User: The target is methyl-coenzyme M reductase subunit D from Euryarchaeota.

Target sequence: MTDAIYPQVRIVSARFLRPDTVEQLLNRLVQVGGIRRMSINGPSLPATVPYGPARGKPNPHPDRKAIRVGNQDVQLQVQVGTIILELEDESYIPAIGEAVDEVFAEKDFSCTVQQGRYMKTRPSMSDYARYGPDADREILGIVDPRRKDGPVIIQGTK

Starting minibinder: SKRTLDVDTDDEDVFLYLDEDGVLYAQSYEKGTRTVTFTLTDADDNSKTYEIEITGGDLFYLDIKQ

In silico complex, binder last:
Amino acid sequence: MTDAIYPQVRIVSARFLRPDTVEQLLNRLVQVGGIRRMSINGPSLPATVPYGPARGKPNPHPDRKAIRVGNQDVQLQVQVGTIILELEDESYIPAIGEAVDEVFAEKDFSCTVQQGRYMKTRPSMSDYARYGPDADREILGIVDPRRKDGPVIIQGTK
Amino acid sequence: SKRTLDVDTDDEDVFLYLDEDGVLYAQSYEKGTRTVTFTLTDADDNSKTYEIEITGGDLFYLDIKQ
């Protein structure tokens, strides 16, 4: 039996975060270590306006910018309100909480950290039907925890 | 005709942007539904104040040219 269940935490901001705050927070989280996967979640910031009188125009939202997380360039595609981490083990959770508290110490809004199950850990049957036997890595953002570039950063529209 | 409009708000948790084609973009950094108040001022200093309801994260679009 090798079915280790890796603990997950959800970091929920009371407000959507600007790119500078996202960059600061993610770099502090990476410095803690022990992150297998990282998901940043919030409303979509698509490259072009999807409907209405401005449909097809470039999206002018200033949060559509690249940030640097460790050695990765991340083009933000969401307005970040929630960050989900899959951790190597529970021993990293206190340090994650401290990193969050330090980033939010000067903010006029709160952020909470909760342990739970938030990320998909295996493909669904529809994922396999659509993407075949390789669905589990690329679609779910499941990565080898020994990846040299740091954790894979997934962006979701929740 | 070429129009110049300025958009102003005293709300720090709202993105407001008026492009050259007269499309107003609005989005809230607060979660949930709220009222956003903003003022449009033209080149002749004529001003109008508007209220809209937006839901946090939804990018609101309005064509305001006449």
């Amino acid at each position: 039996m090798t079915d280790a269940i890796y603990p997950q935490v959800r970091i929920v901001s009371a407000r959507f975060l600007r790119p500078d705050t996202v960059e600061q927070l993610l770099n502090r989280l990476v410095q803690v270590g022990g992150i297998r996967r990282m998901s940043i979640n919030g409303p979509s910031l698509p490259a072009t306006v999807p409907y209405g009188p401005a449909r097809g125009k470039p999206n002018p939202h200033p949060d559509r910018k690249a940030i640097r997380v460790g050695n990765q360039d991340v083009q933000l595609q969401v307005q970040v309100g929630t960050i989900i981490l899959e951790l190597e083990d529970e021993s990293y959770i206190p340090a994650i909480g401290e990193a969050v508290d330090e980033v939010f110490a000067e903010k006029d809004f709160s952020c909470t950290v909760q342990q739970g199950r938030y990320m998909k850990t295996r493909p669904s049957m529809s994922d396999y039907a659509r993407y075949g036997p390789d669905a589990d890595r690329e679609i779910l953002g499941i990565v080898d925890p020994r990846r040299k570039d740091g954790p894979v950063i997934i962006q979701g529209t929740k | 005709s070429k129009r110049t409009l300025d958009v102003d708000t005293d709300d720090e948790d709202v993105f407001l942007y008026l492009d050259e084609d007269g499309v107003l973009y609005a989005q809230s950094y607060e979660k949930g539904t709220r009222t956003v108040t903003f003022t449009l001022t033209d080149a002749d200093d004529n001003s109008k104040t508007y209220e809209i309801e937006i839901t946090g994260g939804d990018l609101f679009y309005l064509d305001i040219k006449q």

All structures and binding effects here are computed, and none is measured. What does D13H/Y29I/L59Y do in the first trial?

Model: It is predicted to impair binding severely, and no reliable complex emerges. In the starting design, the binder's loop residue D13 forms a salt bridge with target R15. Binder Y29 lies against target F16, R18, D63 and Q79, hydrogen bonding to D63 and pairing backbones with F16, while binder L59 only grazes the target. Losing the charge or the aromatic ring could be costly, but the edits cannot be separated.

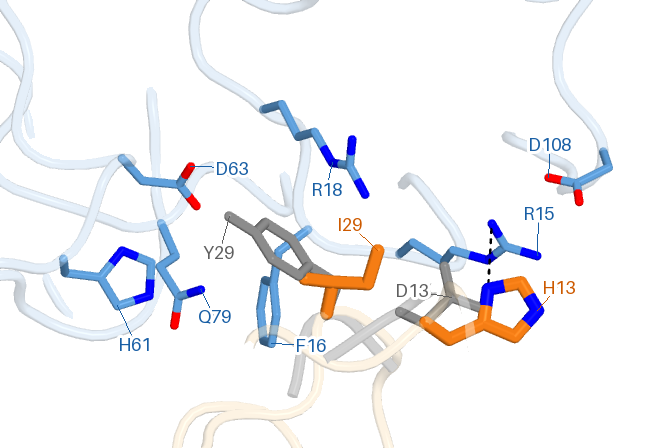
Y29I and D13H near target R15, F16, R18 and D63, with old side chains gray, new ones orange and target residues blue. Each close-up shows one of several predicted models, with close polar atoms joined by dashes; the text follows the consensus of the predictions, so the two can differ.

User: What about Q27S, in the binder's third strand?

Model: This is superior by the score and becomes the incumbent. Glutamine hydrogen bonds to target H61 and Q79, whereas serine keeps only the H61 bond. Binder K31 gains contact with target R15, though several other contacts disappear. A shorter polar side chain may let the surfaces settle together more comfortably.

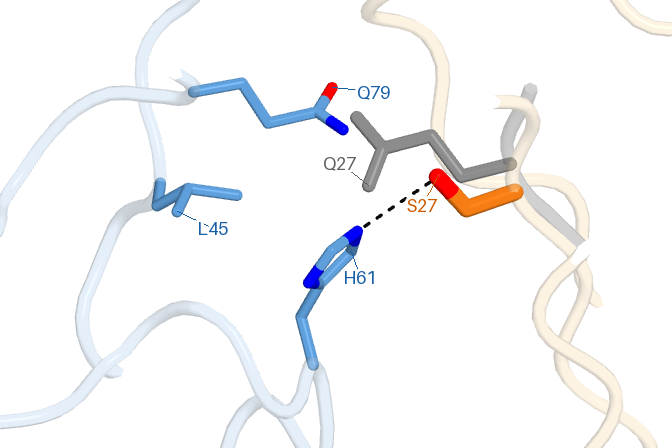
Q27S beside target H61 and Q79.

User: With S27 in place, how does A43S/I54V/K65N fare?

Model: Predicted binding is essentially unchanged, so the incumbent stays. None of these binder positions touches the target consistently, before or after.

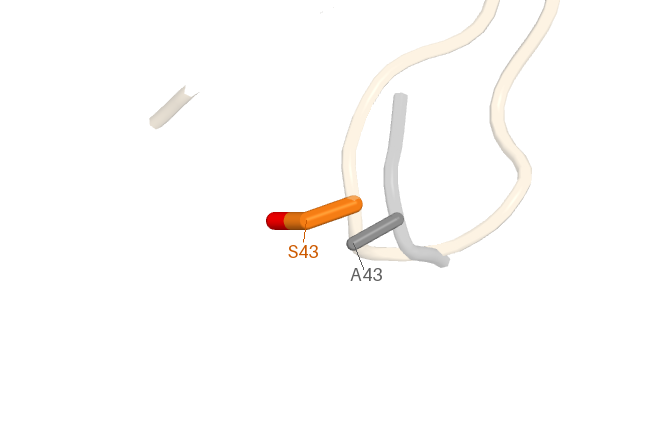
A43S, with no target residue near enough to draw.

User: And Y29H/G57Y?

Model: By the model, it is much less likely to bind. Histidine keeps the tyrosine's contacts with target F16, R18 and D63, and the new Y57 reaches target P43, so the contacts do not explain the drop. Replacing a loop glycine might strain the binder, or histidine might fill the site less well.

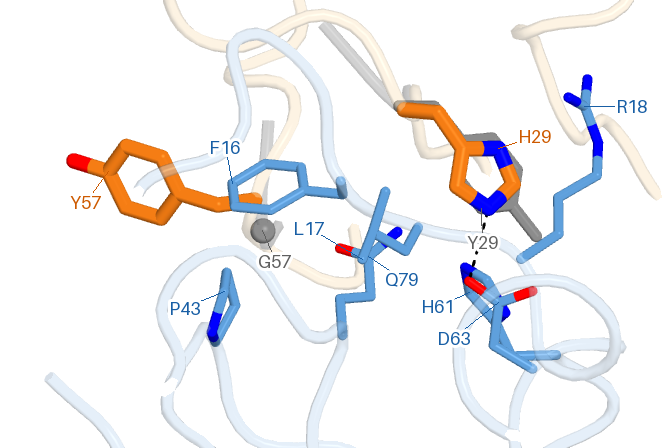
Y29H and G57Y near target F16, R18, P43 and D63.

User: What happens with E30Y/K31V?

Model: The pair is expected to hurt. Binder Y30 gains contact with target R15, but V31 touches only R15 and F16. It loses the lysine's contact with target A14 and its hydrogen bonds to the backbone of target S13 and G81. Valine may be too short for this patch.

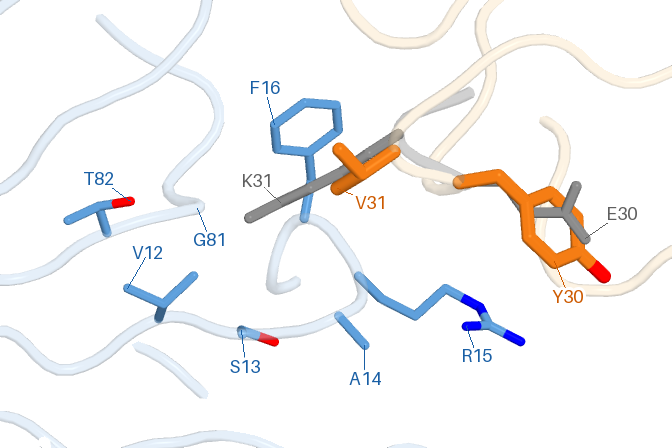
K31V and E30Y around target S13, A14, R15, F16 and G81.

User: How about K31F/Y61E?

Model: It is predicted to improve binding and takes over as the incumbent. Binder F31 spreads across target S13, A14, R15 and F16, plausibly making up for the lysine's hydrogen bonds with a broad nonpolar face. On the binder's sixth strand, E61 keeps the tyrosine's contacts with target P53 and A54, gives up V49 and G52, and hydrogen bonds to the backbone of A54 instead of Y51. Either edit could be responsible.

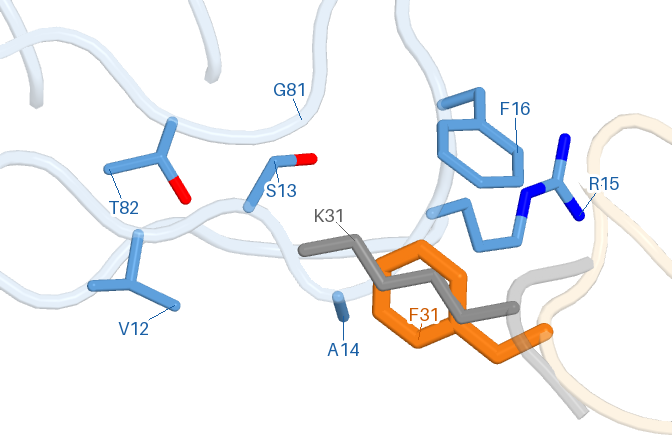
K31F beside target S13, A14, R15 and F16.

User: What does E12K do on that background?

Model: It is about level by the score and is not kept. Either residue at this binder loop position hydrogen bonds to target R18 through its backbone, which may be why reversing the charge matters so little.

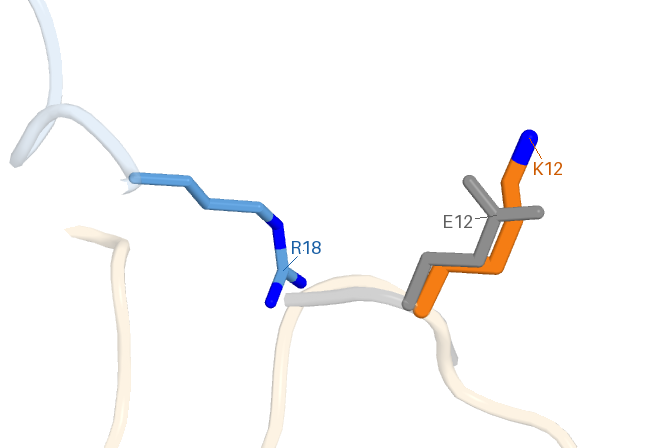
E12K next to target R18.

User: And E12D/S27R/E30P?

Model: A far weaker binder is expected, with no dependable placement on the target. Arginine may crowd the spot where binder S27 meets target H61, and proline could distort the loop directly after binder Y29. The shortening at binder position 12 cannot be judged separately.

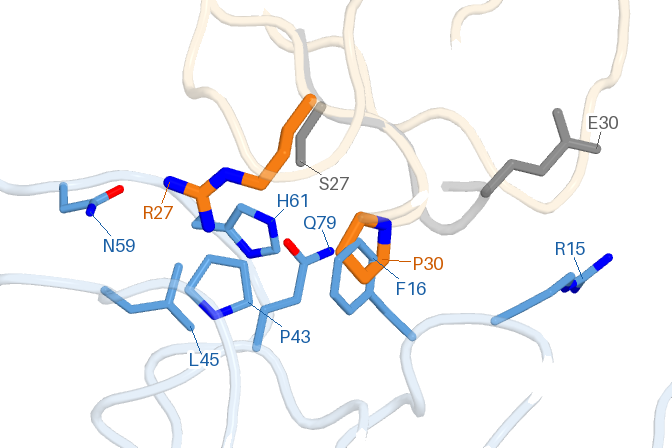
S27R and E30P overlaid on the earlier design's pose, near target R15, F16, H61 and Q79.

User: What comes of Y29L/G56I?

Model: Predicted binding is greatly impaired, and the model cannot settle on a complex. Leucine lacks the hydroxyl that binder Y29 offers target D63, and the flat ring it lays against F16 and R18. Isoleucine also adds bulk where binder G56 just brushes target F16, so both edits are suspects.

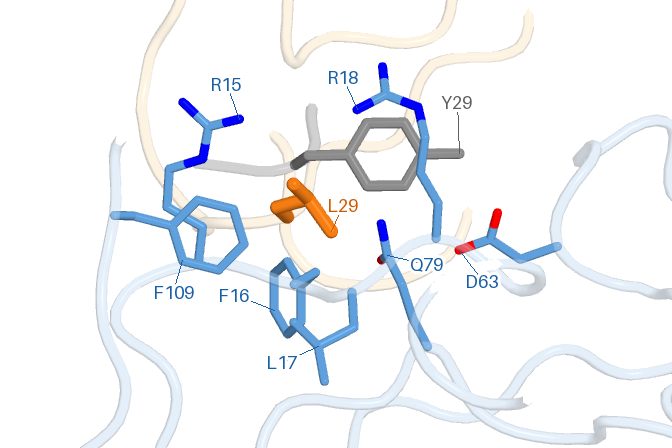
Y29L overlaid on the earlier design's pose, near target F16, R18 and D63.

User: How does F15I/S27Q compare?

Model: It is far inferior by the score, with no trustworthy binding arrangement. In the incumbent, F15 on the binder's second strand rests against target P60 and P62, and aromatic rings often suit proline surfaces. This trial removes that ring and also undoes the favorable Q27S edit.

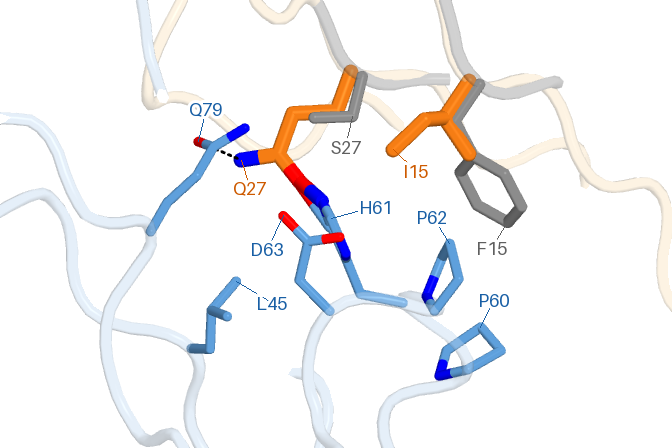
S27Q and F15I near target P60, H61, P62 and Q79.

User: What about V23P/E61Y?

Model: The model makes this less likely to bind. Binder P23 touches target A54, which valine hardly reaches, but proline can disrupt a strand. Binder Y61 keeps contact with target P53 while losing the glutamate's hydrogen bond to the A54 backbone. Either change could account for the decline.

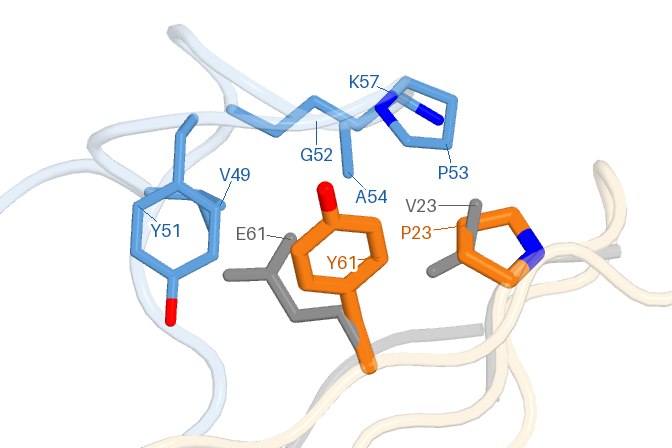
E61Y and V23P near target P53, A54 and K57.

User: And V23T/S27Q/Y29A?

Model: It is expected to hurt badly, and the binder finds no convincing position. Alanine strips away the ring and hydroxyl that engage target F16, R18 and D63, probably a major loss. However, glutamine also returns at binder position 27, and threonine adds polarity near target A54.

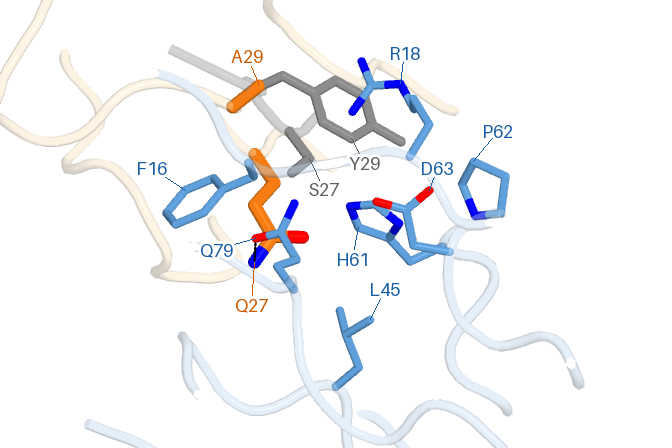
Y29A and S27Q near target F16, R18, H61 and D63.

User: What does S28N/E61Y give?

Model: The result is expected to be a weaker binder. Binder N28 loses the serine's backbone hydrogen bond to target Q79, although binder S27 picks up a bond there. Binder Y61 touches target V49 instead of P53 and A54. Both returns to tyrosine thus lose the A54 hydrogen bond, which suggests that glutamate is useful, though neither isolates it.

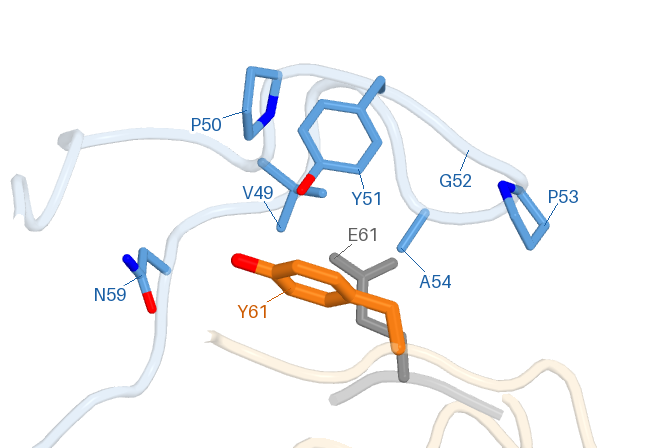
E61Y near target V49, P53 and A54.

User: How does F15I/D21E turn out?

Model: Binding is predicted to be strongly impaired. Binder E21 preserves the aspartate's salt bridge with target K57, but binder I15 reaches only target P62, losing P60. The bond from binder S27 to target H61 also goes. The missing ring seems the likelier cause, although the longer acid may contribute.

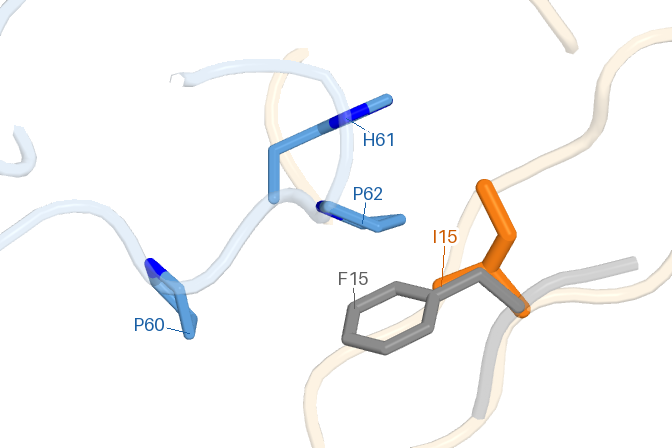
F15I beside target P60, H61 and P62.

User: What about S28G/E30D/F31W?

Model: By the score it falls far below the incumbent. Binder G28 keeps the backbone bond to target Q79, and binder D30 touches target R15. But W31 leaves target S13, A14 and R15 to lie against F16 and P43, while binder Y29 loses its packing with target F16 and its bond to D63. Tryptophan may be too large, or glycine may loosen the strand.

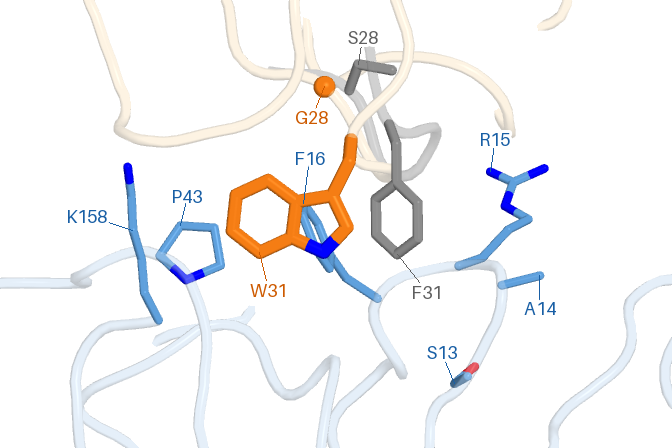
F31W and S28G near target S13, A14, R15, F16 and P43.

User: And G56V alone?

Model: This single edit is expected to hurt a great deal. Valine adds contact with target F16, while binder E61 loses its bond to the target A54 backbone. The binder loop may need glycine's flexibility or small size, which would also fit the earlier trial containing G56I.

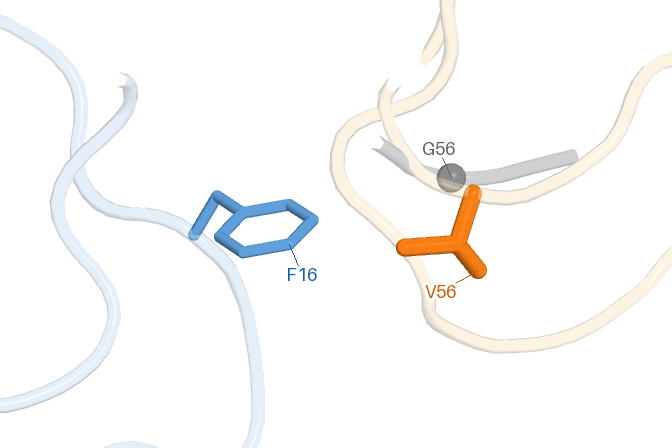
G56V beside target F16.

User: What does E12K/G22N/V23I do?

Model: It is more likely to bind, by the model, and becomes the incumbent. Binder I23 rests against target A54 and K57, which valine only skims, while binder N22 makes no lasting contact. Binder K12 keeps its backbone bond to target R18, adds one to R15 and forms a salt bridge with D108, despite lying near the positive R15. Since E12K alone is neutral, the gain probably needs another of the edits, perhaps the larger isoleucine.

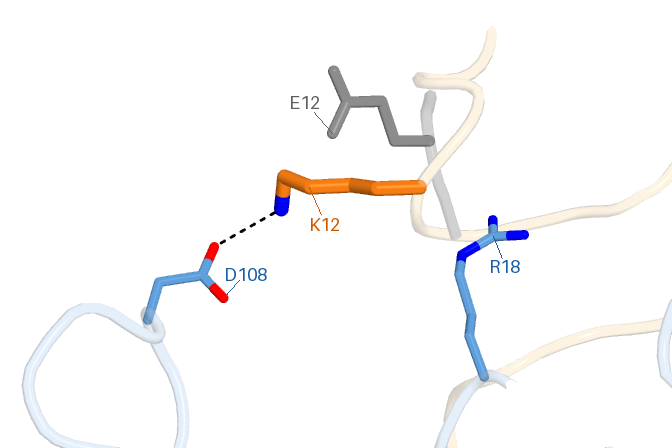
E12K near target R18 and D108.

User: Which design is best overall?

Model: The one carrying E12K/G22N/V23I/Q27S/K31F/Y61E, which is far superior to the start by the score and has a confidently predicted interface.

Final sequence: SKRTLDVDTDDKDVFLYLDEDNILYASSYEFGTRTVTFTLTDADDNSKTYEIEITGGDLFELDIKQ

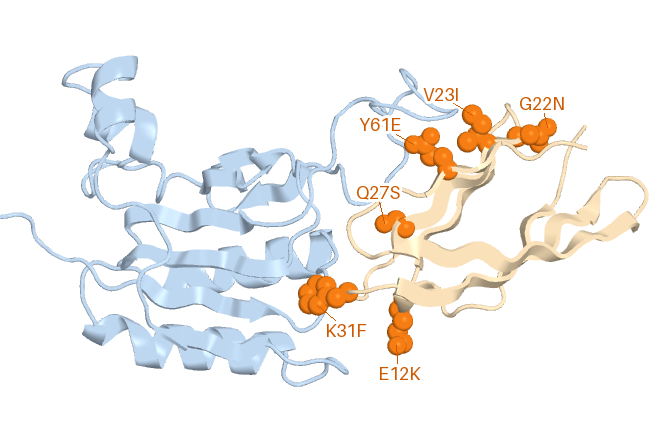
The final complex, with the target pale blue, the binder pale orange and side chains that differ from the start as orange spheres.

User: What does this target want from a binder?

Model: The predictions favor aromatic side chains against its loops: binder Y29 at target F16, R18 and D63, binder F31 across target S13 to F16, and binder F15 over target P60 to P62. Binder Y17 and Y25 also cover target P60, though neither is varied.

Around these, they favor a small polar residue at binder position 27 for target H61 and, less certainly, isoleucine at 23 and glutamate at 61 near target A54. Binder D13 pairs with target R15, and binder D19 and D21 with target K57, so acids look suitable there.

The clearest thing to avoid is replacing binder G56 with a branched side chain. Designs that replace binder F15 or Y29, or put valine or tryptophan at 31, are also predicted to bind less well, though those edits always come with others.